# Shaping a minibinder against a DUF985 domain

A tyrosine on one of the target's strands gave this site its character, offering both an aromatic ring to lean on and a hydroxyl group for hydrogen bonding. The target was a bacterial DUF985 domain-containing protein, and its partner was a 79-residue minibinder. However plausible, all structures and binding outcomes here were computed, and none was measured.

Target sequence: MGTTAEVFRSAHRVQVLDRNVERAALTAIYFLLTEREFSRWHRVDSDEIWHYHEGDAIELLLFDDQGLRRMSLGPVERATRSTIVVPAGTWQAARSTGAYTLVGCAVGPGFEFADFSLAVDRPDIATRIADAGPDPARFI

Starting binder: NDDAGLSPEEKYEKKIRKQLRRLIVKKMEAYDAAVERNGGEPTPEDMVELAKTQIKLAEEVMHEGFPDKTLEDLGVIVN

Co-folded model of the target and the binder:
Amino acid sequence: MGTTAEVFRSAHRVQVLDRNVERAALTAIYFLLTEREFSRWHRVDSDEIWHYHEGDAIELLLFDDQGLRRMSLGPVERATRSTIVVPAGTWQAARSTGAYTLVGCAVGPGFEFADFSLAVDRPDIATRIADAGPDPARFI
Amino acid sequence: NDDAGLSPEEKYEKKIRKQLRRLIVKKMEAYDAAVERNGGEPTPEDMVELAKTQIKLAEEVMHEGFPDKTLEDLGVIVN
Repeated sequence: MGTTAEVFRSAHRVQVLDRNVERAALTAIYFLLTEREFSRWHRVDSDEIWHYHEGDAIELLLFDDQGLRRMSLGPVERATRSTIVVPAGTWQAARSTGAYTLVGCAVGPGFEFADFSLAVDRPDIATRIADAGPDPARFI
Repeated sequence: NDDAGLSPEEKYEKKIRKQLRRLIVKKMEAYDAAVERNGGEPTPEDMVELAKTQIKLAEEVMHEGFPDKTLEDLGVIVN
């Protein structure tokens, strides 16, 4: 439950050798999360970079074969990072820790909905996330 | 708002930022109204209704800035 808006889609096309598909070289969006909104557990088949822009810190949850990790994306401060890379195929969820957070998300190779999956549609992953605890399960 | 000298891409990005800031304000106002209505934190029922409102707000705000475009055209996803 957030708002994205695409701000860049490269005109350069690349072949993604490991998936045998063609994609834009890069896409970038603004992503807005406000009070009590959250990004549901999802994965993208390309690498994704989150850049903090403004507002309260965002809590980013990651899930893979090593289990659940929690990261804070926010202003340049000791306890927060302002750039986080989510590797291709990693499950991710997010929430703002306050009134709102505005971030940039860049995906390379560029984003297509064919590369996007929700955990709610994947019972095996949804079960593993729910087993990690009631808090991460809230974003399913 | 002085768009002189901006490329089409720069004008687009500037307008996206403008509409997102307007959306921030409207979403915060909707949340504050729910808090005031309940006398405290929104109930689960309020949060369901708020979610529906947020989709509508995104549609309205983005249409205001881009009357010729859909949310899909702008790459706007409400999830």

That tyrosine, target Y30, lay against E13, I16, R17 and L20 of the binder's first helix. Further along, the helix crossed target L32 and Y100 and reached the target's charged loop of E35, R36 and E37. A short strand near the binder's C terminus paired with the target backbone at T4. Each candidate was made from the working design, the best sequence up to that point, and compared with it.

## The first helix and the target's strands

Under I16Q/L23T, the interface was predicted to become weaker. Binder I16 had rested against target A5, V7 and Y30, and binder L23 against target T3 and L32. The candidate could not be placed reliably, so its new contacts were unknown. Polar side chains probably suited these largely nonpolar patches less well, though neither mutation could be blamed individually.

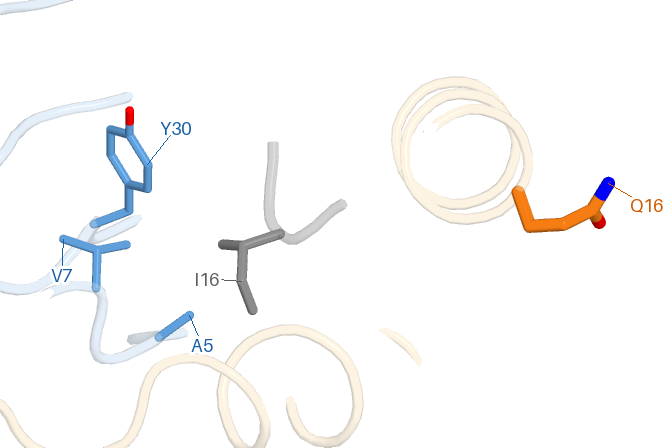
I16Q is overlaid on the earlier design's pose, with the old side chain gray, the new one orange, and target A5, V7 and Y30 blue. The close-ups each come from a single predicted structure, whose polar contacts are dashed; only those that persist from model to model count as bonds in the text.

The sequence containing I16K/L74F bound more loosely in the prediction, and its position on the target was uncertain. Lysine would have brought a charge to the nonpolar patch beneath binder I16, a plausible cost. Binder L74 had bonded to target E6 backbone to backbone, which said little about how phenylalanine would fit.

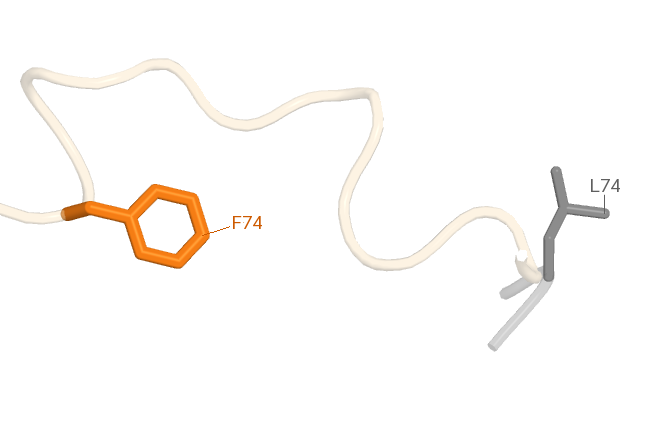
L74F is overlaid on the earlier design's pose, with no target residue near enough to draw.

If tested, E9Q/I24A was expected to come out far ahead of the working design. Binder E9 had made no lasting contact, whereas glutamine, whose amide can donate a hydrogen bond, engaged the backbone of target V7. Alanine still touched target L32 and Y100, as isoleucine had, and binder R17 and L20 now reached target L102.

The smaller side chain may have let the helix settle better, although the paired mutations shared the credit. Some contacts were lost, including hydrogen bonds from binder Y12 and E13 to the target. Both mutations were carried forward.

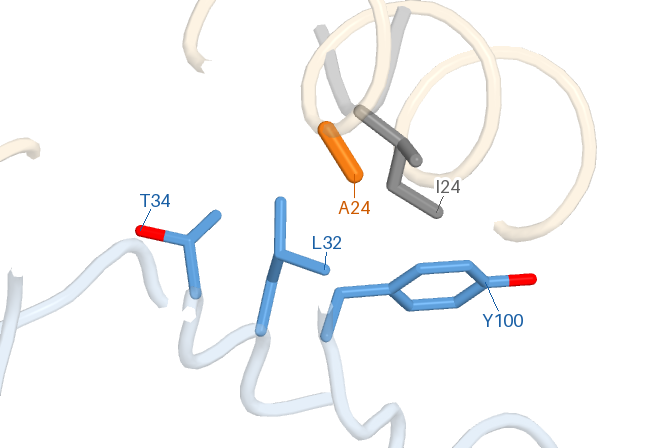
I24A is shown with target L32, T34 and Y100.

With I16M, the modelled interface became stronger, and the mutation joined the working design. Isoleucine had been touching target V7 and Y30; methionine touched A5 and Y30. Binder Y12 regained its hydrogen bond to the backbone of target E6, and binder L20 reached target L32. A flexible, unbranched hydrophobic chain seemed to fit this patch better than a branched one.

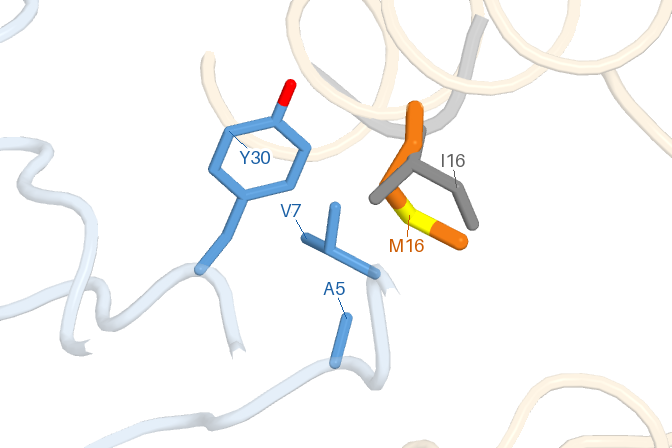
I16M appears beside target A5, V7 and Y30.

The candidate containing L23Y/Y31D bound with about the same predicted tightness and was not kept. Tyrosine preserved leucine's contacts with target T3 and L32, while aspartate only grazed target R36, where binder Y31 had rested. Gains and losses elsewhere may have cancelled: binder D32 formed a salt bridge with target R36, but binder K27 lost its hydrogen bond to target T3.

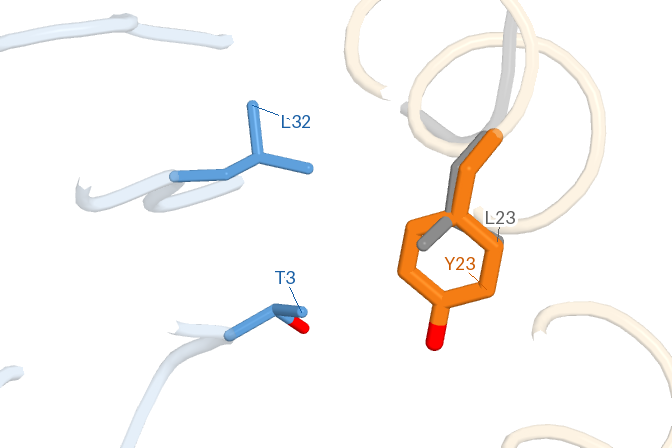
L23Y is shown with target T3 and L32.

In a test, A24R was expected to fall far behind the working design. Alanine had sat against target L32 and Y100, and with arginine no dependable arrangement of the complex emerged. This mutation isolated position 24, and suggested that the spot had no room for a long, charged side chain.

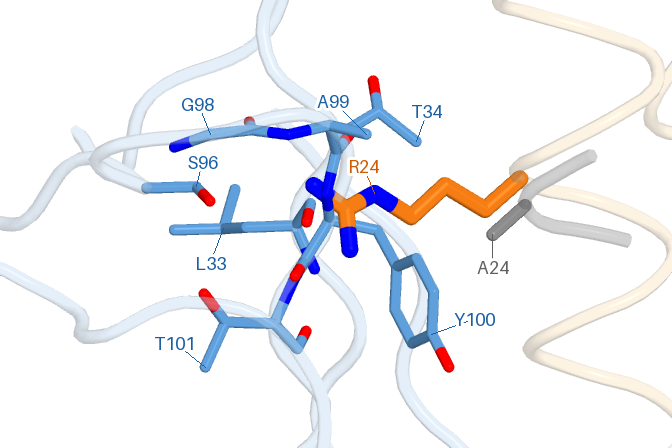
A24R is overlaid on the earlier design's pose among target L33, T34, S96, G98, A99, Y100 and T101.

Under A24I/I77N, the computed interface became far weaker. Asparagine kept the backbone pairing with target T4, and isoleucine still met target L32 and Y100. However, binder L20 lost target L32 and L102, and binder E13 lost target Y30. Restored bulk at position 24 may have shifted the helix, though a cost from I77N could not be excluded.

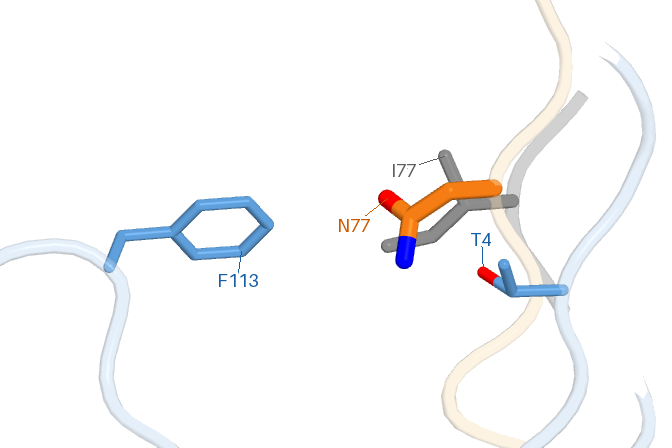
I77N is shown with target T4 and F113.

The sequence containing Q9W/A24Y was predicted to bind far more loosely. Tryptophan traded glutamine's hydrogen bond for contact with target V7 and F8, while tyrosine spread beyond target L32 and Y100 to T34 and A99. Meanwhile binder R17 lost its hydrogen bond to target Y30, and binder L20 and L23 lost hydrophobic contacts. The rings touched more of the target, apparently at their neighbours' expense.

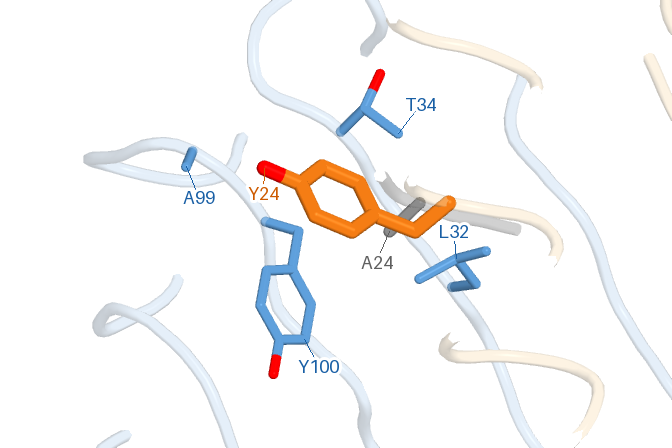
A24Y appears among target L32, T34, A99 and Y100.

## The charged loop and the edges of the interface

If tested, Y12R/K27T was expected to trail the working design by a wide margin. Binder K27 had made a hydrogen bond to target T3 and a salt bridge with target E37; the short, neutral threonine merely rested on target T34. Arginine only brushed target E6, whose backbone binder Y12 had bonded, and binder Q9 also lost its hydrogen bond. Losing polar anchors at both ends of the contact probably explained the drop.

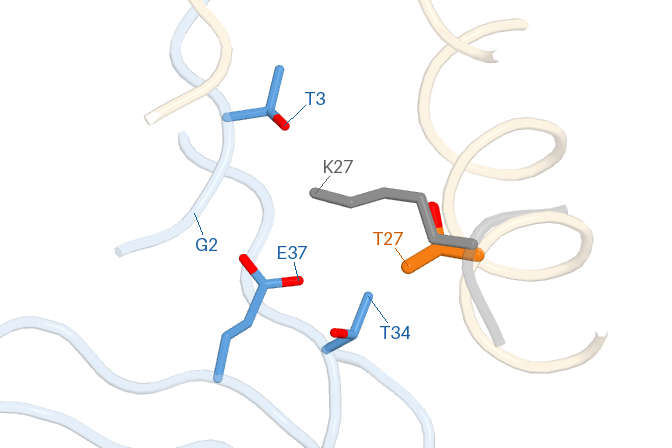
K27T is shown with target G2, T3, T34 and E37.

Under M28N/Q54Y, the predicted interface grew stronger, and both mutations entered the working design. Methionine had lain against target T34, E35 and R36. Asparagine kept T34 and added a hydrogen bond to the backbone of target A99. Position 54, on the binder's second helix, scarcely reached target E37 before or after. The new bond was therefore the likelier cause, but no candidate separated the mutations.

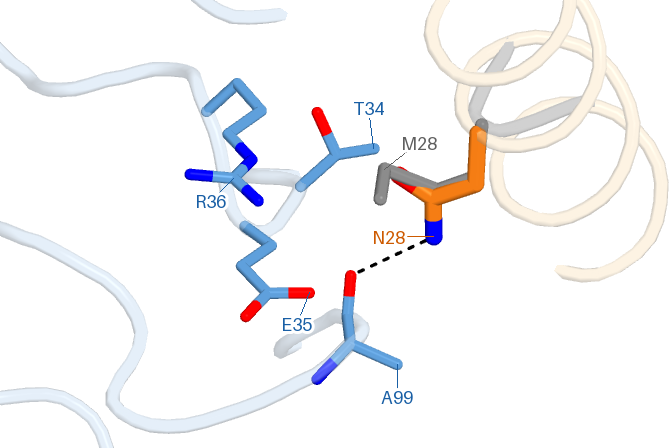
M28N appears beside target T34, E35, R36 and A99.

The sequence containing L23Y/N28D bound more loosely in the model. Tyrosine again kept target T3 and L32. Aspartate gained a salt bridge with target R36, but lost the bond to target A99 and sat near the like charge of target E35. Binder K27 also lost its contacts with target T3 and T34. Since L23Y had appeared in a neutral pair, suspicion fell mainly on aspartate, which lacks asparagine's hydrogen bond donor.

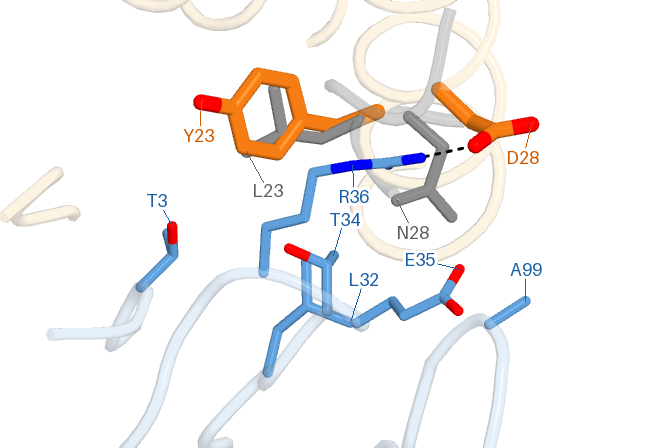
L23Y and N28D are shown with target T3, L32, T34, E35, R36 and A99.

G65A/I77R was expected to finish about level with the working design if tested, and was not adopted. Position 65 on the binder's second helix made no lasting target contact in either form. Arginine kept the pairing with target T4 and added contact with target F113, to no evident benefit. The binder's strand seemed to rely chiefly on its backbone here.

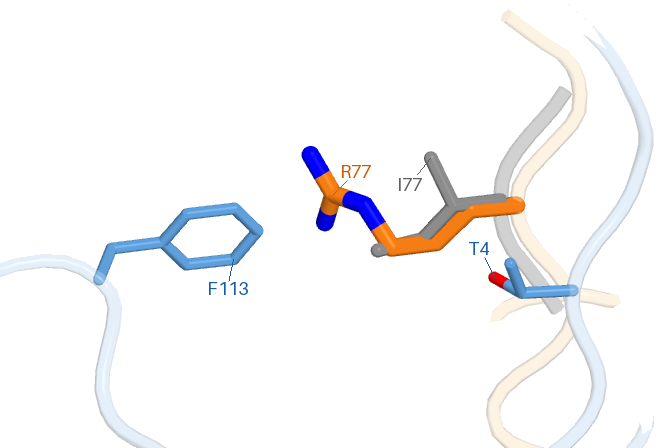
I77R is shown with target T4 and F113.

## The central face and its surroundings

With L20Y, the interface was predicted to become far weaker. Binder L20 had nestled among target Y30, L32 and L102. Tyrosine kept the leucines but left Y30, reaching target T3 and A5 and bonding to the backbone of T4 and A5. Binder Y12 also lost its bond to target E6. The new hydrogen bonds apparently could not repay the disturbance of a well-fitted hydrophobic centre.

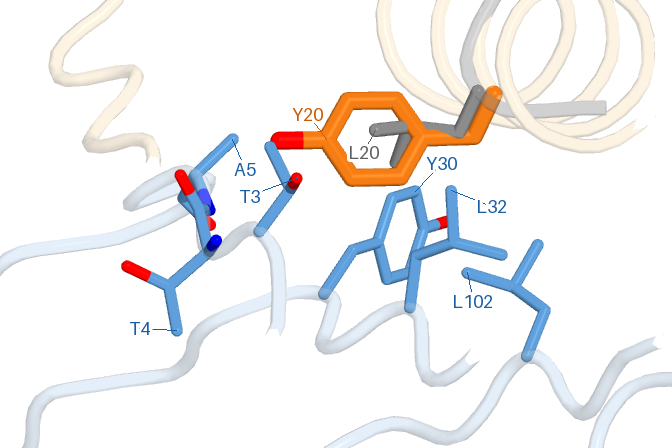
L20Y appears among target T3, T4, A5, Y30, L32 and L102.

The candidate containing L20I/R21K was computed to bind more loosely. Isoleucine touched the same target residues as leucine, Y30, L32 and L102, and lysine preserved the salt bridge with target E54. Binder L23 did lose target L32, perhaps through altered branching at position 20, but the contacts did not clearly explain the result.

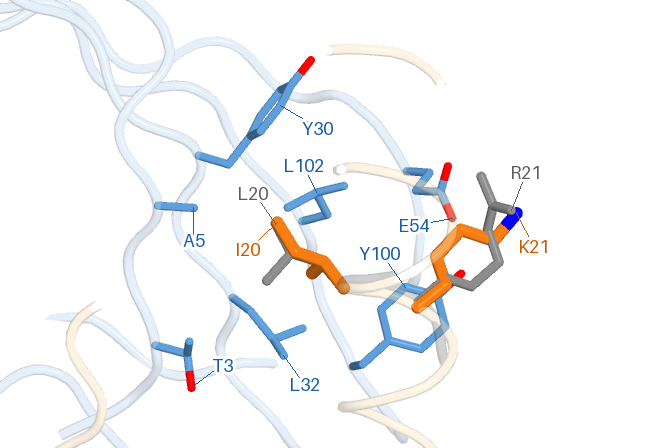
L20I and R21K are shown with target T3, A5, Y30, L32, E54, Y100 and L102.

Tested alone, G65A was expected to come out roughly level with the working design, so glycine stayed. Neither residue engaged the target steadily, and the added methyl group presumably had little bearing on the interface.

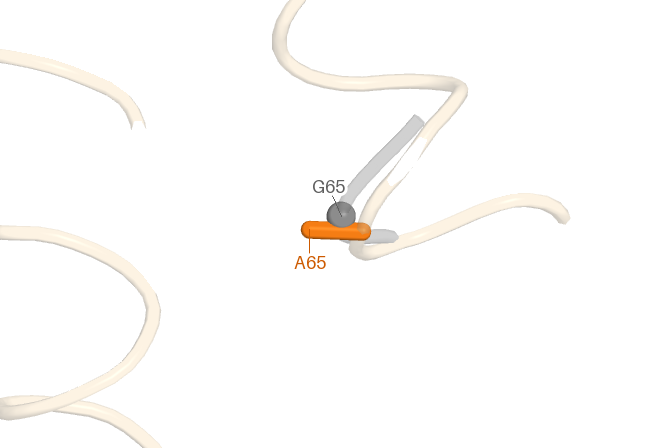
G65A is shown with no target residue near enough to draw.

Under M16K/R17F, the modelled interface became far weaker, and the binder had no trustworthy placement. Binder M16 had covered target A5 and Y30, while binder R17 had touched target Y30 and L102 and hydrogen-bonded to the tyrosine. Phenylalanine's side chain could not supply that bond, and lysine again put charge at a hydrophobic position. Either or both could have caused the loss.

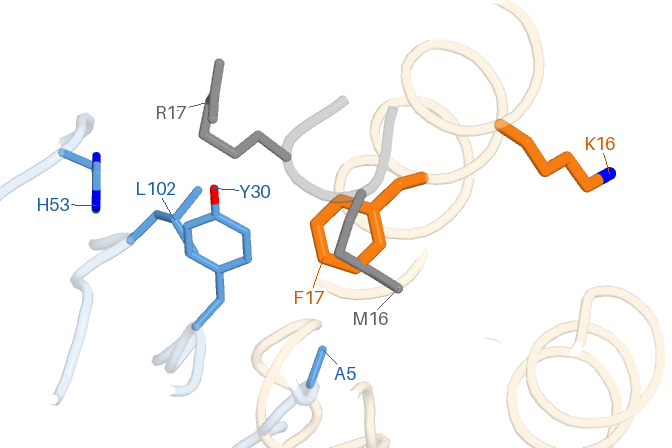
M16K and R17F are overlaid on the earlier design's pose beside target A5, Y30, H53 and L102.

The sequence containing A24W/K27Y bound far more loosely in the prediction. Tryptophan kept alanine's partners, added target T34 and A99, and bonded to the A99 backbone, while binder N28 lost its own bond there. Tyrosine leaned on target R36, giving up lysine's links to target T3, T34 and E37. Crowding at position 24 and the missing salt bridge were both plausible costs.

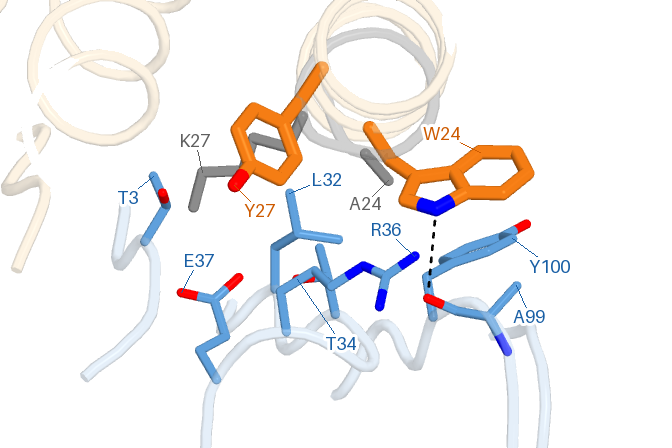
A24W and K27Y appear with target T3, L32, T34, R36, E37, A99 and Y100.

If tested, E13Y/A24L was expected to land far behind the working design. Binder E13 had lain against target V7 and Y30, and binder A24 against target L32 and Y100. The new complex was too uncertain for its contacts to be read. The result matched the other enlargements of position 24, although E13Y may have contributed.

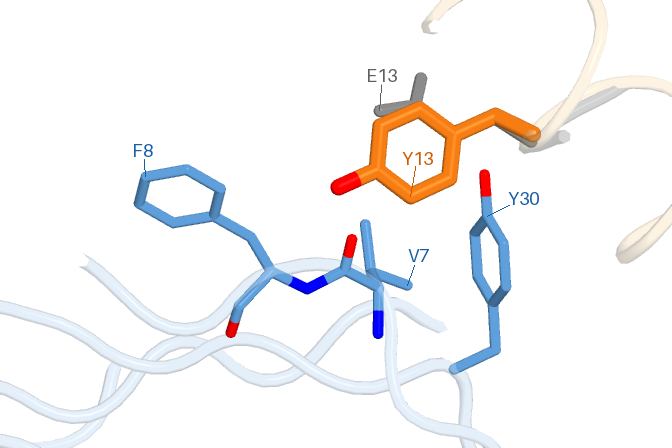
E13Y is overlaid on the earlier design's pose beside target V7, F8 and Y30.

Under R21F, the predicted interface became neither clearly stronger nor weaker, and arginine was retained. The salt bridge from binder R21 to target E54 gave way to contact between phenylalanine and target Y100. Aromatic packing appeared to make up for the lost charge pair.

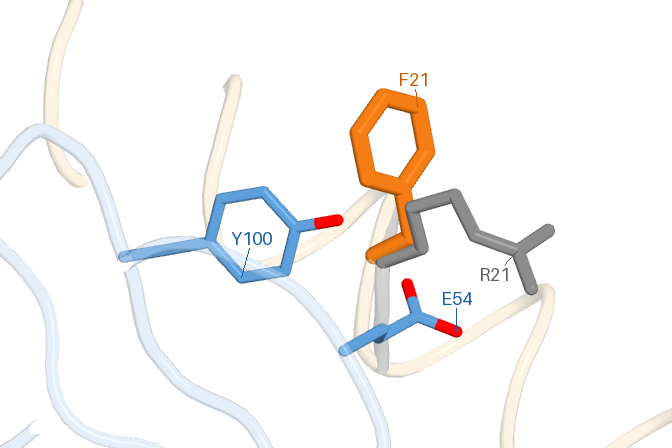
R21F is shown with target E54 and Y100.

## The interface as a whole

The best design carried E9Q/I16M/I24A/M28N/Q54Y and was predicted to bind far better than the starting sequence, with a confidently modelled interface.

Final binder: NDDAGLSPQEKYEKKMRKQLRRLAVKKNEAYDAAVERNGGEPTPEDMVELAKTYIKLAEEVMHEGFPDKTLEDLGVIVN

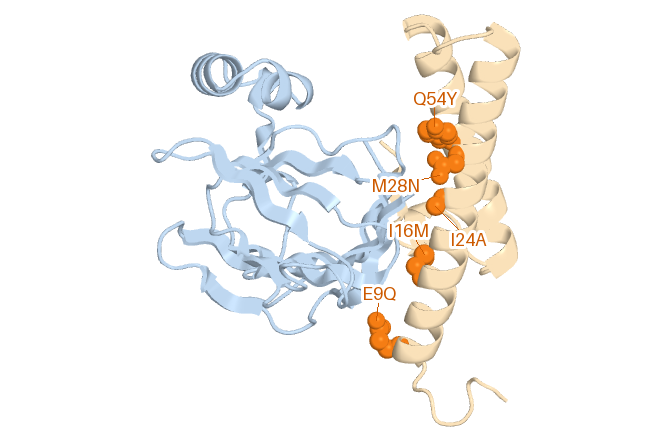
The whole final complex is shown with the target pale blue, the binder pale orange, and side chains that differ from the start as orange spheres.

The predictions favored a helix with a closely fitted hydrophobic face: methionine at binder position 16 against target A5 and Y30, leucine at 20 among target Y30, L32 and L102, and alanine at 24 against target L32 and Y100. Small size at 24 was the most consistent preference. Every candidate that enlarged this alanine fared far worse, although only arginine was tried alone.

Around that centre, the favored designs used polar side chains with specific partners. Binder Q9, Y12 and N28 bonded to the target backbone at V7, E6 and A99, respectively. Binder R17 bonded to target Y30, and binder K27 linked target T3 and E37. The evidence for these came from paired mutations, so their individual worth remained uncertain. The binder's tail added backbone pairing from G75, I77 and N79 to target E6, T4 and G2. There seemed to be more freedom at binder position 21, which accepted a salt bridge or an aromatic contact, and at 65, which accepted alanine.

The predictions argued against added bulk at binder position 24 and tyrosine at 20, and, less directly, against polar or charged residues at 16, an acid at 28 and removal of the lysine at 27. Overall, they favored side chains that preserved their neighbours' fit over larger ones that simply reached more of the target.